The starting design is a 93-residue minibinder that rests two of its helices against 5-carboxymethyl-2-hydroxymuconate Delta-isomerase from Shewanella. All structures and binding outcomes here are computed estimates, and none has been measured.

Target sequence: MPHVIIEYSQAVAQQVAEAELVKCAHQATEASGLFNPMAIKTRARAYEFFRLGAPEADDFVHITIRLLPGRTEEQKRALSQGVYDAIAAMVEASLSVEVLDLPLSYVKG

Starting design: SHRERAQRLLRGLERAVEANLRRARSIEREAERRGGPLTRDEEIKVQRLRDEADDLREYIDRKFYRNGYGANVDLDFAERVLEQSEKNLAALQ

The binder's helix 2 runs past the target's Leu104, Leu68 and Pro69, and its Asp51 and Asp55 each form a salt bridge with target Lys108 and a hydrogen bond to the backbone of target Met1. Helix 3 lies along the target from Gly33 to Met38. Each mutant is made from, and compared with, the best design so far, called the incumbent.

## Mutant 1

Q: What is Q47L likely to do to binding?

A: Likely enhance it. The binder's Gln47, on helix 2, packs against target Leu68 and Leu104 and hydrogen-bonds to the Leu104 backbone. Leucine gives up that bond but keeps both packing partners, and a nonpolar side chain probably suits this greasy patch better. Q47L is carried forward in the new incumbent.

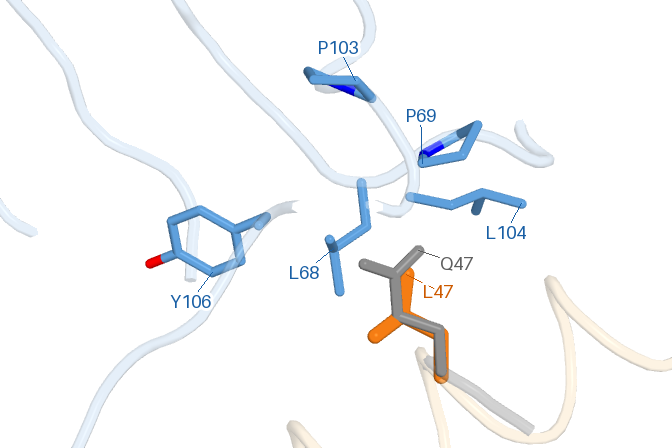
Q47L near target Leu68 and Leu104, with the old side chain gray, the new one orange and target residues blue. The close-ups each come from a single predicted structure, whose polar contacts are dashed; a bond that most other predictions lack is treated as absent in the text.

## Mutant 2

Q: Does predicted binding get worse or better with L47Y/R48N/D55Y/Q84Y?

A: Much worse. The binder's Tyr47 and Asn48 make new hydrogen bonds, but Tyr55 cannot reproduce the aspartate's links to target Met1 and Lys108, and binder Asp51 loses its salt bridge too. On helix 3, Tyr84 shifts its hydrogen bond from target Gly33 to Leu34. Disrupting the acidic pair is a plausible cause, though no substitution is isolated.

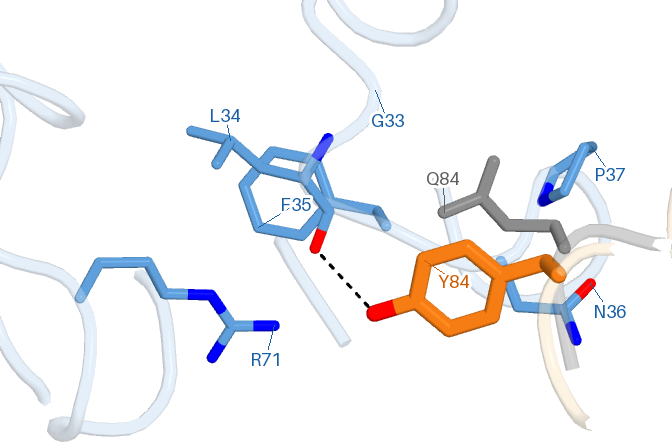
Q84Y beside the target stretch from Gly33 to Pro37.

## Mutant 3

Q: What is the net effect on binding when the incumbent receives E43F/R48Q/D51Y/V81F?

A: A predicted net loss. The binder's Tyr51 packs broadly but lacks the aspartate's bonds to target Met1 and Lys108. Binder Phe81 loses the backbone hydrogen bond to target Asn36, Gln48 leaves target Arg71, and Phe43 stays on target Leu104. Extra aromatic packing apparently fails to repay the lost polar bonds.

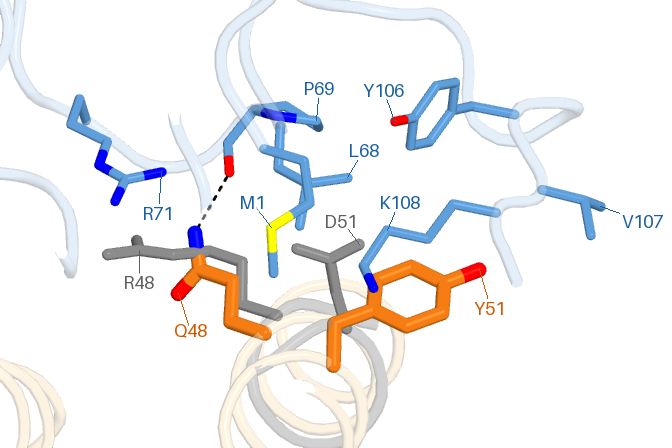
D51Y and R48Q near target Met1, Leu68, Pro69, Arg71 and Lys108.

## Mutant 4

Q: Does E4V improve binding, or is it a liability?

A: Neither; it is predicted to be neutral. Binder position 4 sits on helix 1, where neither glutamate nor valine makes steady contact with the target. The incumbent stays.

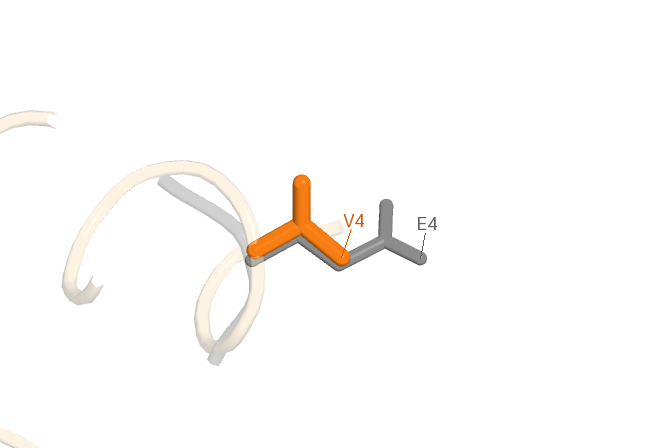
E4V, with no target residue close enough to draw.

## Mutant 5

Q: What is S85A likely to do to binding?

A: Likely nothing. The binder's Ser85, on helix 3, hydrogen-bonds to target Asn36, which alanine only grazes. That bond seems dispensable, so the incumbent is unchanged.

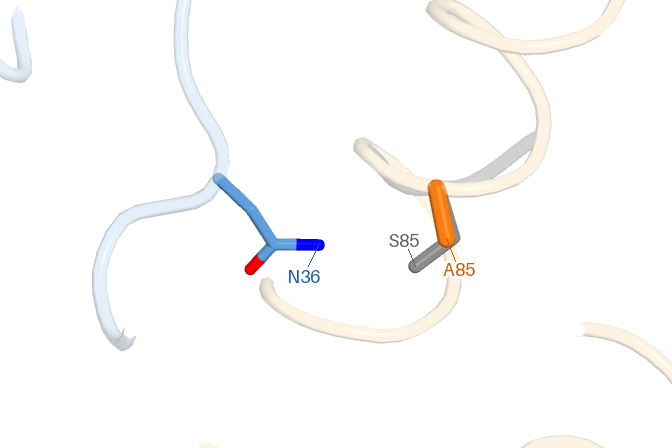
S85A next to target Asn36.

## Mutant 6

Q: Is binding expected to get worse or better with R40L/D51I/V81H/Q84T?

A: Far worse. The binder's Ile51 replaces a salt bridge to target Lys108 and a hydrogen bond to Met1 with packing alone. Binder His81 and Thr84 lose hydrogen bonds to target Asn36 and Gly33 respectively, while Leu40 remains marginal. Both helices shed polar anchors, so the blame may be shared.

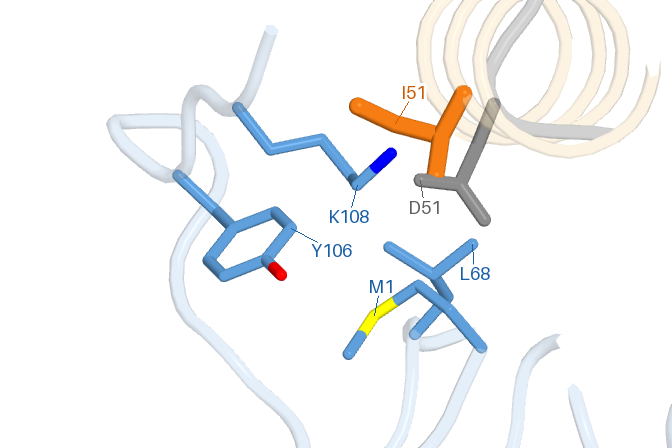
D51I among target Met1, Leu68, Tyr106 and Lys108.

## Mutant 7

Q: What net effect does E43V have on the incumbent's binding?

A: No net effect is predicted. The binder's Glu43, on helix 2, packs against target Leu104, which the shorter valine scarcely reaches. Binder Ser85 also loses its hydrogen bond. Neither contact appears essential, and the substitution is not kept.

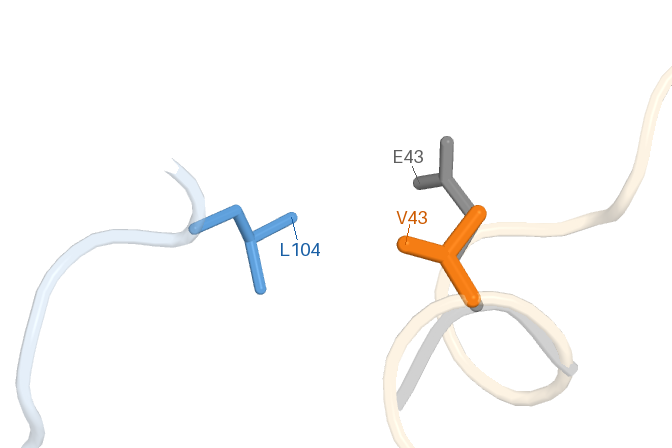
E43V beside target Leu104.

## Mutant 8

Q: Does E43Y/R48Y/E52Q/F77M improve binding, or is it a liability?

A: It is a predicted liability. The binder's Tyr43 and Met77 keep their predecessors' partners, but Tyr48 leaves target Leu68 and Gln52 loses the hydrogen bond to target Asn36. Binder Leu47 also slips off target Leu104, and binder Asp55 loses its hold on Met1 and Met38, suggesting that helix 2 sits less well.

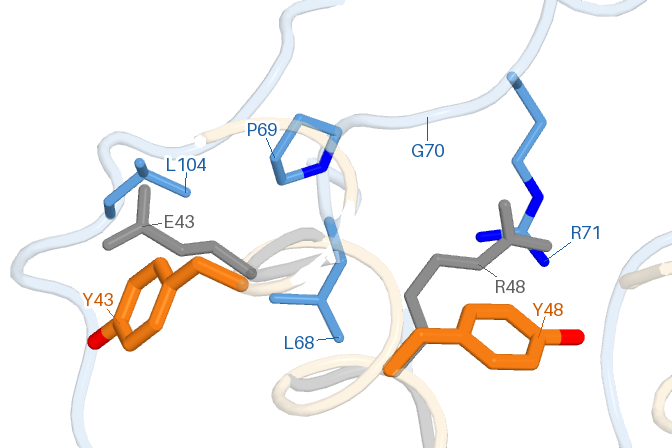
R48Y and E43Y near target Leu68, Arg71 and Leu104.

## Mutant 9

Q: What is E43D/R80I/V81T/N88Q likely to do to binding?

A: Likely diminish it. The binder's Ile80 trades a salt bridge with target Glu30 for packing on target Pro37. Binder Thr81 keeps the backbone bond to target Asn36 but stops packing against it. Binder Asp43 still meets target Leu104, and position 88 remains peripheral. The lost charge pair may matter, but it is not tested alone.

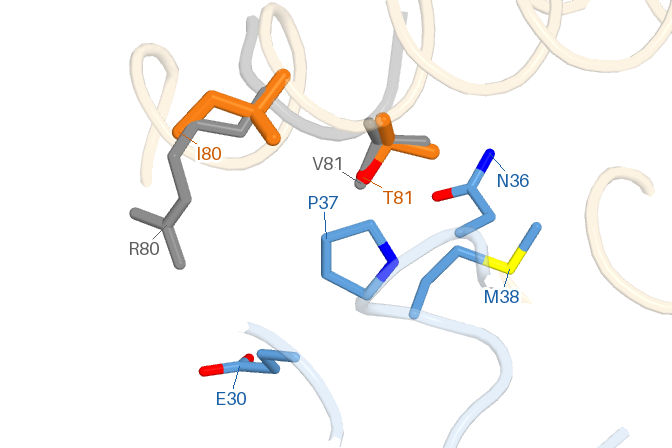
V81T and R80I near target Glu30, Asn36, Pro37 and Met38.

## Mutant 10

Q: Does binding get worse or better with R48I/E52M/L56I/F77L?

A: Much worse, most likely. The binder's Ile48 loses target Arg71, and Met52 makes no steady contact where glutamate bonded to target Asn36. Binder Ile56 and Leu77 both stop packing on target Met38, and binder Val81 loses its grip on Asn36. Uncovering this region probably contributes.

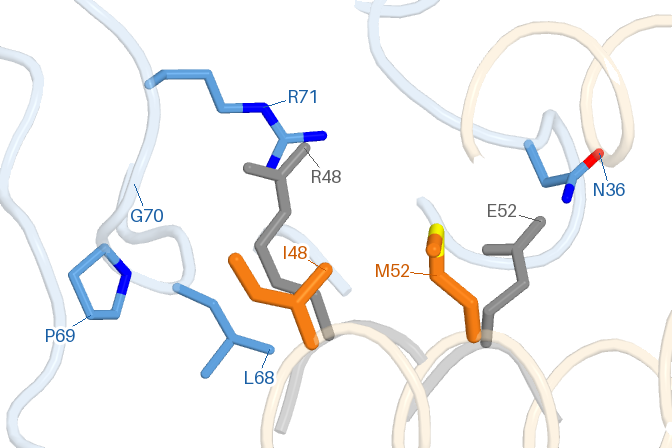
R48I and E52M near target Asn36, Leu68 and Arg71.

## Mutant 11

Q: What is the net effect on binding of giving the incumbent V81L?

A: A large predicted loss. On the binder's helix 3, leucine packs against target Asn36 and Met38 as valine does, but the backbone hydrogen bond to Asn36 disappears. So do the bonds from binder Ser85 to Asn36 and binder Asp55 to Met1. The longer side chain probably props the surfaces apart.

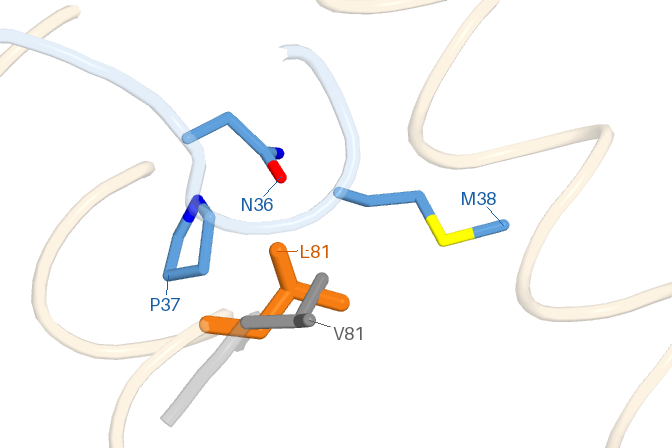
V81L against target Asn36, Pro37 and Met38.

## Mutant 12

Q: Does P37R/L47Q/R48W/A71V improve binding, or is it a liability?

A: It is predicted to be a serious liability. Binder loop positions 37 and 71 make no steady target contact before or after. Binder Trp48 adds packing on target Gly70 and a hydrogen bond to the Pro69 backbone. Restoring binder Gln47 reverses the earlier gain, but the contacts do not explain so large a drop.

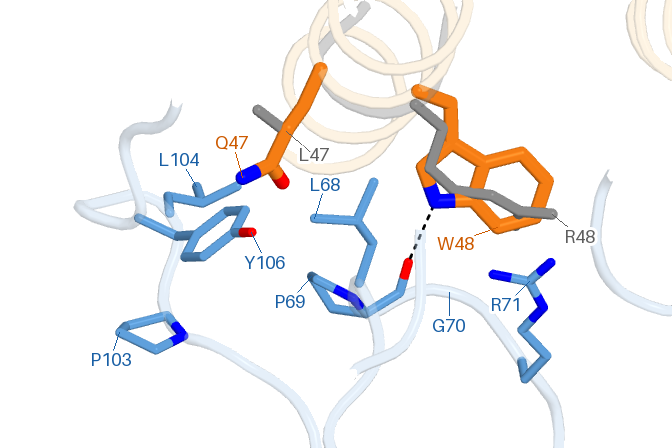
R48W and L47Q near target Leu68, Pro69, Gly70, Arg71 and Leu104.

## Mutant 13

Q: What is D54N likely to do to binding?

A: Likely nothing. The binder's Asp54, on helix 2, only brushes target Lys108, and asparagine just skims Lys108 and Gly109. This charge seems too peripheral to matter, and the incumbent stands.

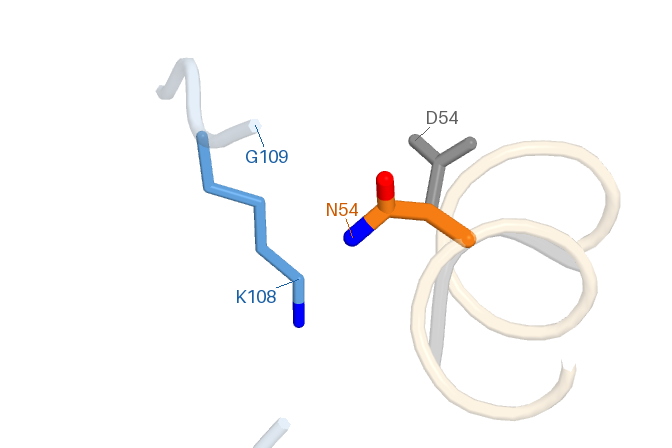
D54N near target Lys108 and Gly109.

## Mutant 14

Q: Does modelled binding get worse or better with R40E/L47D/R48E/L56F?

A: Far worse. The binder's Glu48 turns a like-charge encounter with target Arg71 into a salt bridge, and Phe56 adds packing on target Asn36. However, binder Asp47 loses target Leu68 and Leu104, Glu40 makes no steady contact, and binder Asp51 loses its Met1 bond. Placing a charge at the leucine patch may outweigh the new pairing.

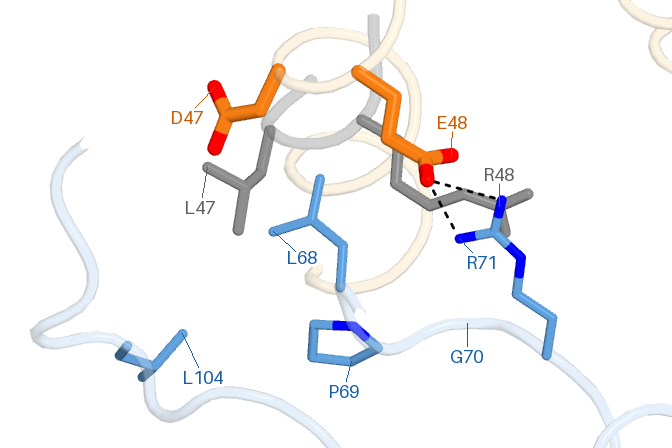
R48E and L47D near target Leu68, Arg71 and Leu104.

## Mutant 15

Q: What is the net effect on binding when the incumbent takes on R40E/R57K/K63P/S85A?

A: None is expected. Binder positions 57 and 63 make no steady target contact, position 40 only grazes target Leu104 either way, and Ala85 again gives up the hydrogen bond to target Asn36. The incumbent is retained.

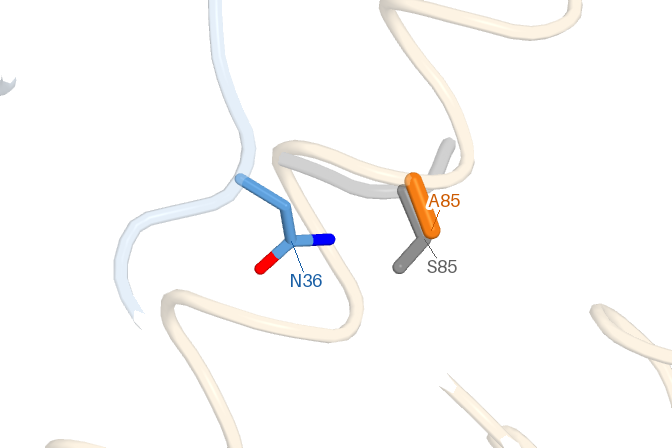
S85A beside target Asn36.

## Mutant 16

Q: Does R40Y/E43Q/K63Q/Y69G improve binding, or is it a liability?

A: It improves predicted binding. On the binder's helix 2, Tyr40 packs against target Leu104, which arginine hardly reached, and Gln43 keeps its contact there without a charge. Binder positions 63 and 69 make no steady target contact. Better cover of Leu104 is a plausible explanation, though no single substitution can be credited. All four are carried forward.

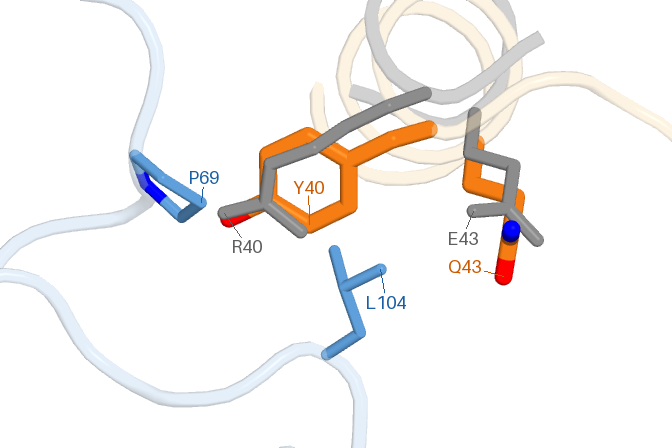
R40Y and E43Q near target Pro69 and Leu104.

## What the predictions favor

The best design overall is mutant 16, which carries R40Y/E43Q/Q47L/K63Q/Y69G. It has a confidently modelled interface and is predicted to bind better than the starting design.

Final design: SHRERAQRLLRGLERAVEANLRRARSIEREAERRGGPLTYDEQIKVLRLRDEADDLREYIDRQFYRNGGGANVDLDFAERVLEQSEKNLAALQ

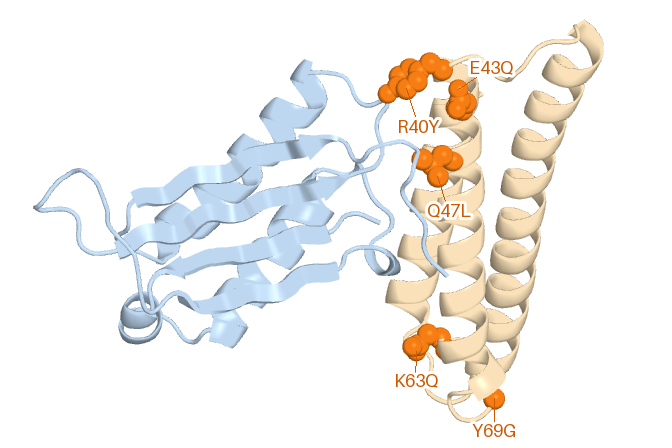
The final complex, with the target pale blue, the binder pale orange and side chains that differ from the start as orange spheres.

The predictions favor nonpolar cover for target Leu68 and Leu104: leucine at binder position 47, perhaps helped by tyrosine at 40. They also favor keeping binder Asp51 and Asp55 facing target Met1 and Lys108, although the evidence comes from combined substitutions.

Around target Asn36 and Met38, the favored arrangement is a compact valine at binder position 81, supported by binder Glu52, Leu56, Tyr59 and Phe77. Binder Arg80 pairs with target Glu30, and binder Gln84 bonds to the Gly33 backbone. Binder Arg48 sits near a like charge, yet every mutant replacing it fares worse, always with other changes present. Binder positions 4, 43, 54 and 85 tolerate the single substitutions tried.

The clearest thing to avoid is a longer side chain such as leucine at binder position 81. More tentatively, the predictions disfavor a charge at 47 and trading the acidic pair's polar bonds for bulk.